# Substitutions in a minibinder against a Streptomyces DNA-packaging protein

The target was a DNA-packaging protein from Streptomyces.

Target sequence: MQQPRPQEGGVWQWPWITDHRISAARFRGIDLARIVVAADPAGGESAVGDETGIVAVARDRAGHLYVLDDRSGNRGADAWGREACLLAIELRADAITVESNYGGDMSKQVLRQAWQELQREQRTEGLPMPAVLSVTAKHGKRLRAEPIAQLYEQGRVHHVGAWPELEQQMVTWVAGMDSPDRMDAAVHGLTQLAVAGSSGTGGTPYQDGRLSGCR

Starting binder sequence: MTREEFERREADLIAQIESYERRLAAAEASPDRSPENEAYEERLYERIASLVRRLLALFFVRRQQRQ

Modelled complex:
Amino acid sequence: MQQPRPQEGGVWQWPWITDHRISAARFRGIDLARIVVAADPAGGESAVGDETGIVAVARDRAGHLYVLDDRSGNRGADAWGREACLLAIELRADAITVESNYGGDMSKQVLRQAWQELQREQRTEGLPMPAVLSVTAKHGKRLRAEPIAQLYEQGRVHHVGAWPELEQQMVTWVAGMDSPDRMDAAVHGLTQLAVAGSSGTGGTPYQDGRLSGCR
Amino acid sequence: MTREEFERREADLIAQIESYERRLAAAEASPDRSPENEAYEERLYERIASLVRRLLALFFVRRQQRQ
Repeated sequence: MQQPRPQEGGVWQWPWITDHRISAARFRGIDLARIVVAADPAGGESAVGDETGIVAVARDRAGHLYVLDDRSGNRGADAWGREACLLAIELRADAITVESNYGGDMSKQVLRQAWQELQREQRTEGLPMPAVLSVTAKHGKRLRAEPIAQLYEQGRVHHVGAWPELEQQMVTWVAGMDSPDRMDAAVHGLTQLAVAGSSGTGGTPYQDGRLSGCR
Repeated sequence: MTREEFERREADLIAQIESYERRLAAAEASPDRSPENEAYEERLYERIASLVRRLLALFFVRRQQRQ
């Protein structure tokens, strides 16, 4: 049998996203265990004004993962914190994870200030501030995209609806390239959820079709 | 808000999303590739995204109230 040919183009393949996509209507019946907003603040080296990656992700009790929203965009220096907080309020997120460059405390302060402003505006709906989790990046790629892409291939990650800008970044990314901002945020959030789920040992993927939205 | 009220609002949002998705599919199938039709498709994507976000927000409000 011939060895599989090298991939052409991105690490993700379109069917890994499209075949496992679920509608919002089918998502209605999913019992979520954890919801995270992942933010990757602007400061990268992209050729055109940096986007801030802001992606909402979730894990169900069986360990399946979900992409709920891509709120990424080109934002002002401190506006990303407000948008991440607003998304966390909308989705009742348990945590906001942020990549910590040099000043992980600085990113946390931006989020705390944004939350305090939203409280003064009476827009937090009585929610407590979500936990803020920092991830320290060091030389080279700290979190690999390939293990996450493999979860997509296995049908363990489901996009709830279509998120074209994020999905294009995923399927065009080639191993060795710098991670695009939207994709990087998604990978960090999904990795956070996948690691926590694996420590639970009982979070094996369903095999019996509870997530039978493959159609 | 009661469980029945959440369920009615969720069903209404789902119906609206499906209606807009049909309109988008029709616009995308059209041979009209003018800037006007492309702008219309973009508005439909934005409307659908707004409705999906509202629907997901209801799901998560309901989830939190059950805790």

All structures and binding effects described here were computed, not measured.

## Trial 1: p.Leu56Ala and p.Ala57Lys

In the binder's second helix, Leu56 packed against target Phe27 and Leu68, while Ala57 grazed target Glu90. With alanine and lysine in their places, predicted affinity fell, and the starting design remained the parent.

The variant could not be placed reliably on the target. Lost hydrophobic packing was a plausible cause, but the lysine may also have contributed.

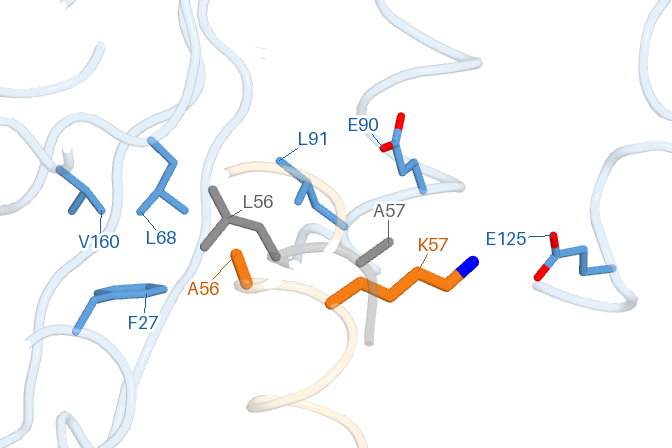
Binder p.Leu56Ala and p.Ala57Lys, with old side chains gray and new ones orange, near target Phe27, Leu68 and Glu90 in blue. Throughout, dashed lines are the polar contacts of just the one model drawn; only those that persist from model to model count as bonds in the text.

## Trial 2: p.Ala57Val and p.Phe60Tyr

Binder Ala57, beside target Glu90, became valine, and binder Phe60 became tyrosine. The phenylalanine had nestled among target Phe27, Leu32, Ile35, Leu68, Leu91 and Arg92. Predicted affinity was lower, and the pair was dropped.

Again, no dependable pose emerged. Either a hydroxyl in a greasy pocket or a branched valine in the helix could have been responsible.

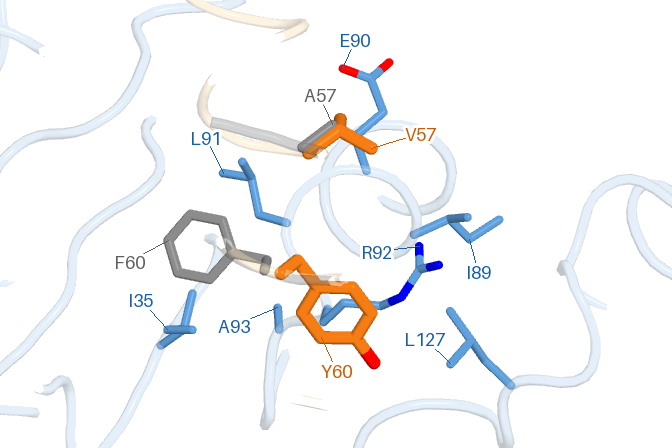
Binder p.Ala57Val and p.Phe60Tyr, laid onto the parent's pose, near target Ile35, Glu90, Leu91 and Arg92.

## Trial 3: p.Ala49Gln

Ala49, in the binder's second helix, had no consistent contact with the target. Predicted affinity rose with glutamine, and this variant became the parent.

Gln49 packed against target Trp163, probably bridging a gap too wide for alanine. Elsewhere, binder Glu41 gained a hydrogen bond to the backbone of target Met1.

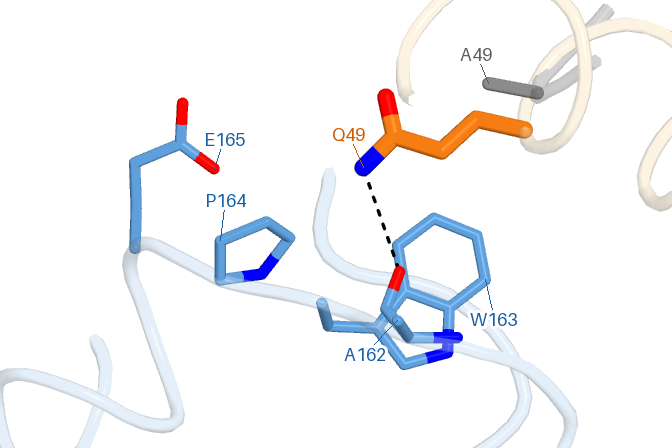
Binder p.Ala49Gln near target Ala162, Trp163 and Pro164.

## Trial 4: p.Glu42Asp

Binder Glu42, earlier in the same helix, lay near another negative charge, target Glu165. Shortening it to aspartate left predicted affinity about the same, so the parent stayed.

Asp42 only brushed target Met1, and binder Leu56 picked up contact with target Val160. The old repulsion had apparently cost little.

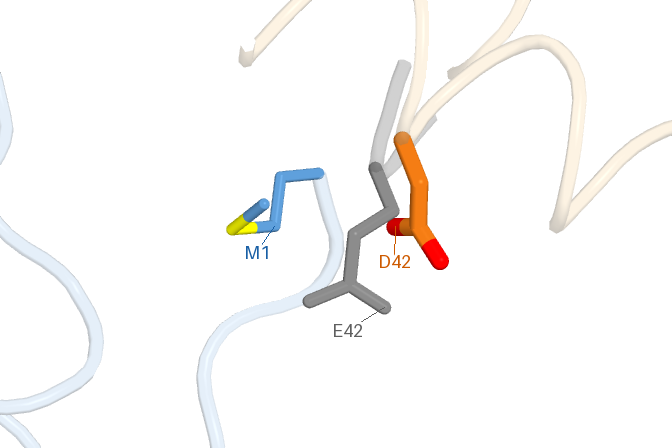
Binder p.Glu42Asp beside target Met1.

## Trial 5: p.Val52Gln

Midway along the second helix, binder Val52 made glancing contact with target Ala24 and Val160. With glutamine there, predicted affinity was far higher, and the substitution was carried forward.

Gln52 packed against both residues and hydrogen-bonded to the backbone of Val160. Its length likely improved the fit while its amide satisfied a polar group that valine could not.

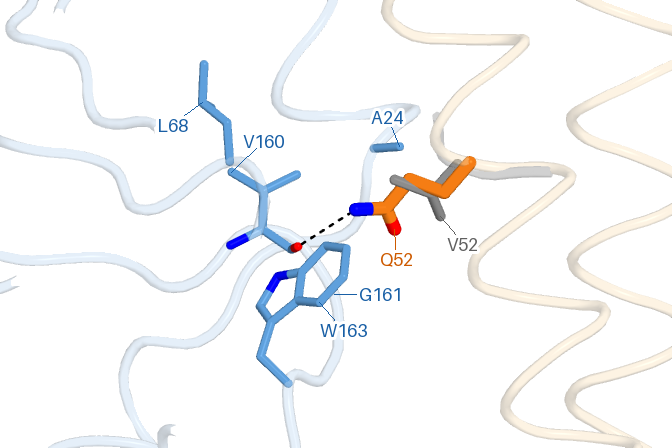
Binder p.Val52Gln among target Ala24, Leu68 and Val160.

## Trial 6: p.Gln67Arg

Gln67, the binder's last residue, lay beyond the helix with no regular partner on the target. Arginine made little difference to predicted affinity and was not kept. It found no lasting contact either, presumably being too far from the surface.

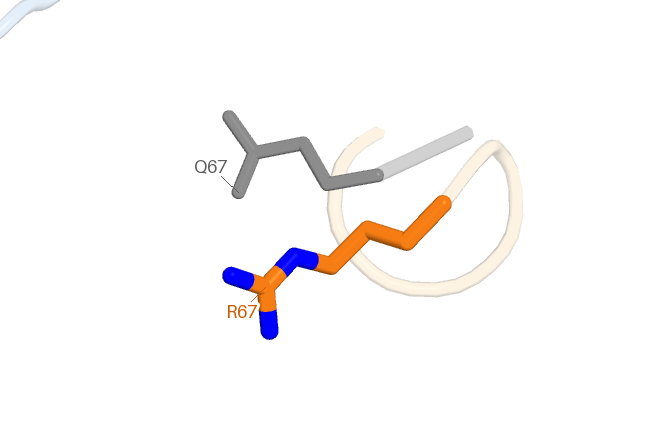
Binder p.Gln67Arg, with no target residue close enough to draw.

## Trial 7: p.Glu10Arg

Glu10, in the binder's first helix, leaned on target Arg28 and formed a salt bridge with it. When its charge was reversed, predicted affinity fell sharply, so the parent kept glutamate.

Arg10 put a positive charge next to target Arg28. Trading attraction for repulsion was the likely cause.

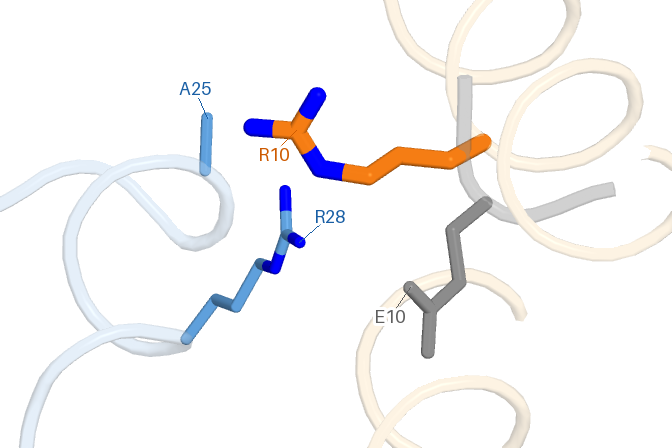
Binder p.Glu10Arg near target Ala25 and Arg28.

## Trial 8: p.Glu28Tyr and p.Arg63Val

Glu28, in the binder's first helix, skimmed target Met1, while Arg63, in its second, hydrogen-bonded to the backbone of target Leu32. Predicted affinity was much lower with tyrosine and valine, and neither was retained.

Tyr28 still only skimmed Met1, and Val63 had no stable target contact. The lost arginine bond seemed the likelier cause, although the substitutions were not separated. A new hydrogen bond from binder Tyr45 to the backbone of target Ala162 did not compensate.

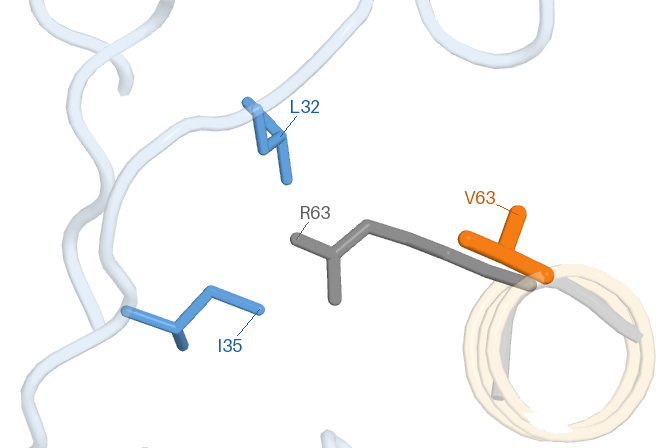
Binder p.Arg63Val near target Leu32 and Ile35.

## Trial 9: p.Phe60Trp

Binder Phe60 occupied the pocket lined by target Phe27, Leu32, Ile35, Leu68 and Leu91. Enlarging it to tryptophan made predicted affinity fall steeply, and the parent stood.

The variant's position on the target was uncertain, leaving no contacts to interpret. The larger ring may simply not have fitted.

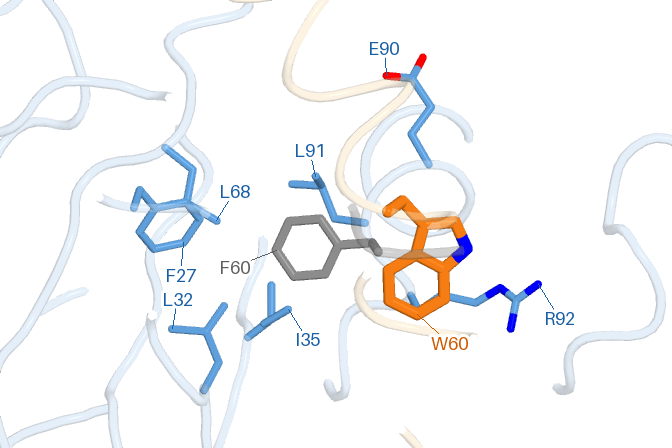
Binder p.Phe60Trp among target Phe27, Leu32, Ile35, Leu68 and Leu91.

## Trial 10: p.Phe60Ala

This substitution removed the ring of binder Phe60 from that same hydrophobic pocket. Predicted affinity rose, and the alanine variant became the parent.

Ala60 touched only target Leu91 and Arg92. However, binder Arg63 gained packing against target Ile35 and a salt bridge with target Asp94, and binder Tyr45 bonded to the backbone of target Ala162. A small residue may have let the whole helix settle more favorably, which would also fit the losses with tryptophan and the tyrosine-containing pair. Even a side chain rich in contacts can hinder its neighbors.

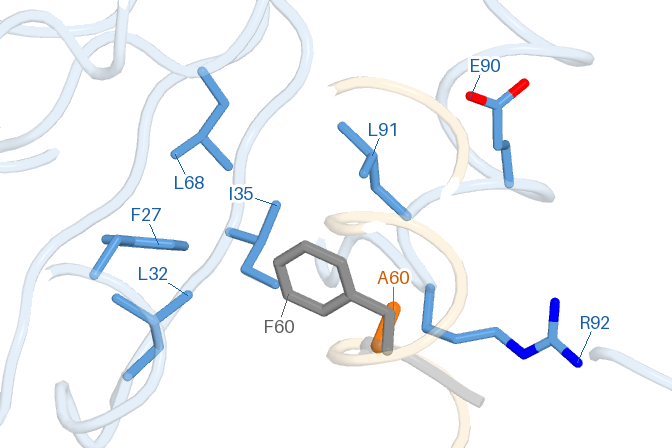
Binder p.Phe60Ala near target Ile35, Leu91 and Arg92.

## Trial 11: p.Gln64Tyr

Near the end of the second helix, binder Gln64 lay against target Arg92 and hydrogen-bonded to it. Predicted affinity held roughly steady with tyrosine, which was not adopted.

Tyr64 lost that bond but packed against target Arg92 and Leu127, while binder Arg63 gained a bond to the Arg92 backbone. The gains and losses may have cancelled.

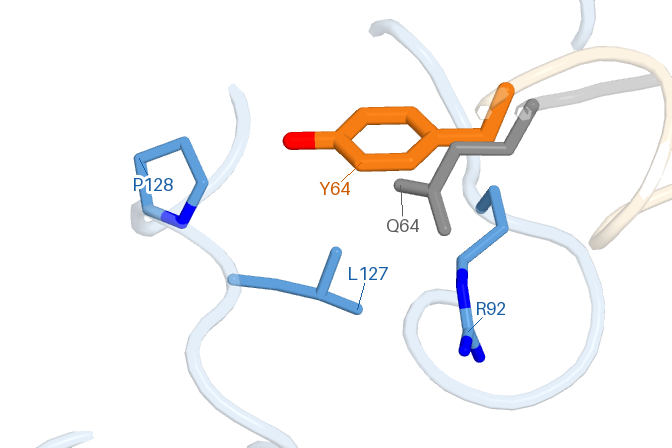
Binder p.Gln64Tyr near target Arg92, Leu127 and Pro128.

## Trial 12: p.Tyr45Val and p.Gln64His

Tyr45, in the binder's second helix, touched target Met1, Ala162 and Pro164 and bonded to the Ala162 backbone. Binder Gln64 held target Arg92. With valine and histidine, predicted affinity was essentially unchanged, and the parent remained.

Val45 retained only target Pro164, and His64 rested against target Arg92 and Leu127. Neighbors possibly made up the difference: binder Gln49 took over bonding to the Ala162 backbone, and binder Arg53 met target Trp163.

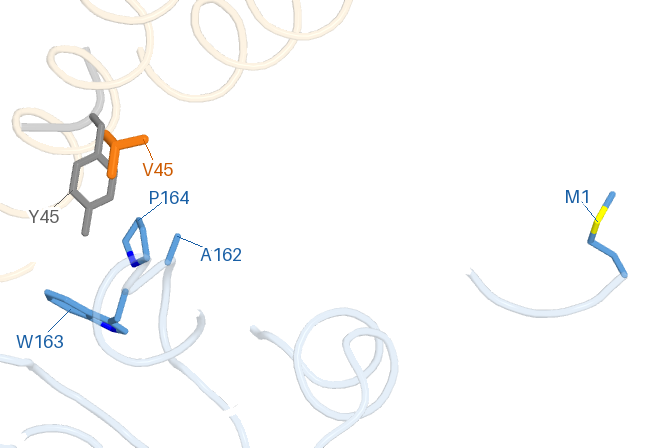
Binder p.Tyr45Val near target Met1, Ala162 and Pro164.

## Trial 13: p.Arg63Asn

Binder Arg63 now hydrogen-bonded to the backbone of target Leu32, packed against target Ile35 and paired with target Asp94. Asparagine gave a lower predicted affinity and was set aside.

Asn63 maintained none of those contacts. Like valine earlier, it probably lacked the reach and positive charge that suited this site.

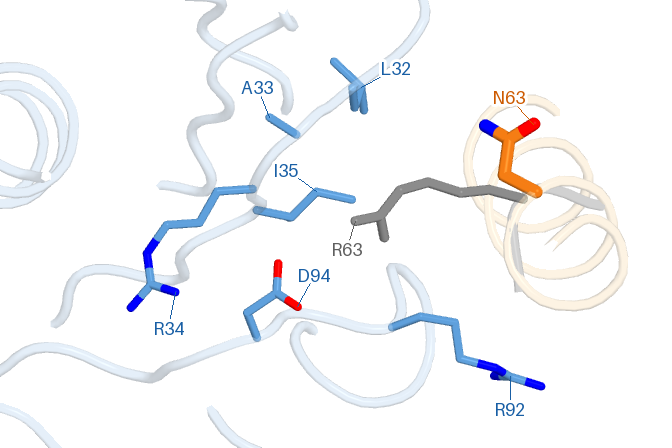
Binder p.Arg63Asn near target Leu32, Ile35 and Asp94.

## Trial 14: p.Ala57Asn and p.Phe59Tyr

Binder Ala57 lightly touched target Glu90 and Leu91, while nearby binder Phe59 packed against target Phe27 and Arg28. Predicted affinity was higher with asparagine and tyrosine, and both entered the parent.

Asn57 hydrogen-bonded to the backbone of target Glu90, and Tyr59 lay against target Gly29 and Ile30. In the binder's first helix, Ile17 and Glu18 reached target Ala25, and Glu21 bonded to target Ser23. These gains apparently outweighed binder Arg53 losing its bond to the target Asp70 backbone and binder Leu55 loosening from target Ala24. Neither substitution could be credited alone.

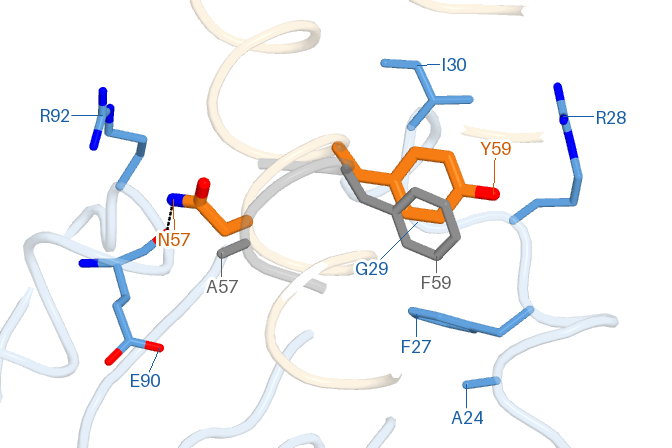
Binder p.Ala57Asn and p.Phe59Tyr near target Phe27, Gly29, Ile30 and Glu90.

## Trial 15: p.Leu55Glu

Leu55, in the binder's second helix, now had only marginal contact with target Ala24. With glutamate, predicted affinity was far lower, and leucine stayed.

The binder shifted, leaving Glu55 grazing target Leu133. Binder Glu21 lost its bond to target Ser23, and binder Tyr59 left target Gly29 and Ile30. Leucine's slim target contact did not explain so large an effect, but it may have supported the helices in a way that a charged residue could not.

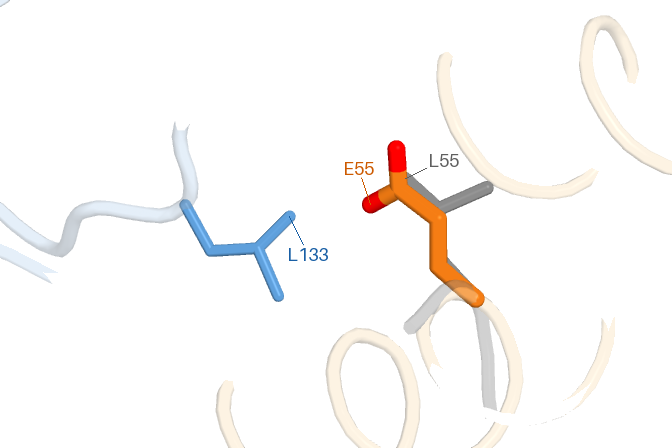
Binder p.Leu55Glu near target Leu133, with the parent laid onto the new pose.

## The final design

The best design was the variant from trial 14, carrying p.Ala49Gln, p.Val52Gln, p.Ala57Asn, p.Phe59Tyr and p.Phe60Ala. Its predicted affinity was far higher than that of the start, and its interface was modelled with confidence.

Final binder sequence: MTREEFERREADLIAQIESYERRLAAAEASPDRSPENEAYEERLYERIQSLQRRLLNLYAVRRQQRQ

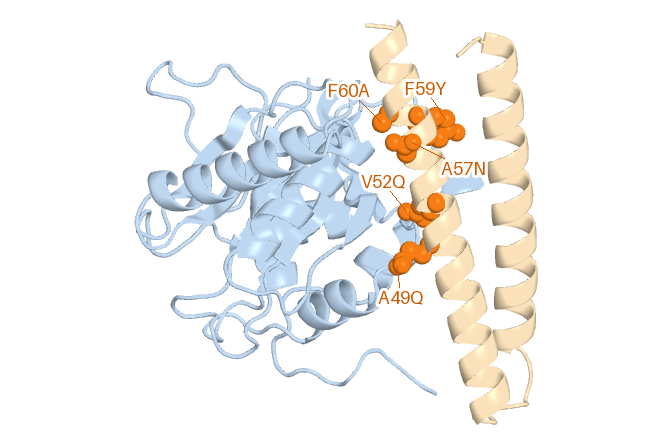
The final complex, with the target pale blue, the binder pale orange and side chains that differ from the start as orange spheres.

## What this target wants from a binder

The predictions favored an interface carried mainly by the binder's second helix, with polar side chains long enough to reach the target. Binder Gln49 lay against target Trp163, and binder Gln52 bonded to the backbones of target Leu68 and Val160. Alanine was preferred at binder position 60. Hydrophobic Leu56, hydrogen-bonding Asn57 and aromatic Tyr59 also belonged to the favored binder, though each was tested only in a pair.

The predictions also favored complementary charges, with binder Glu10 facing target Arg28 and binder Arg63 reaching target Asp94. Binder positions 42, 45, 64 and 67 tolerated the substitutions tried. The features to avoid in the binder were a positive charge at 10, a negative charge at 55, a bulky ring at 60 and a short, neutral side chain at 63.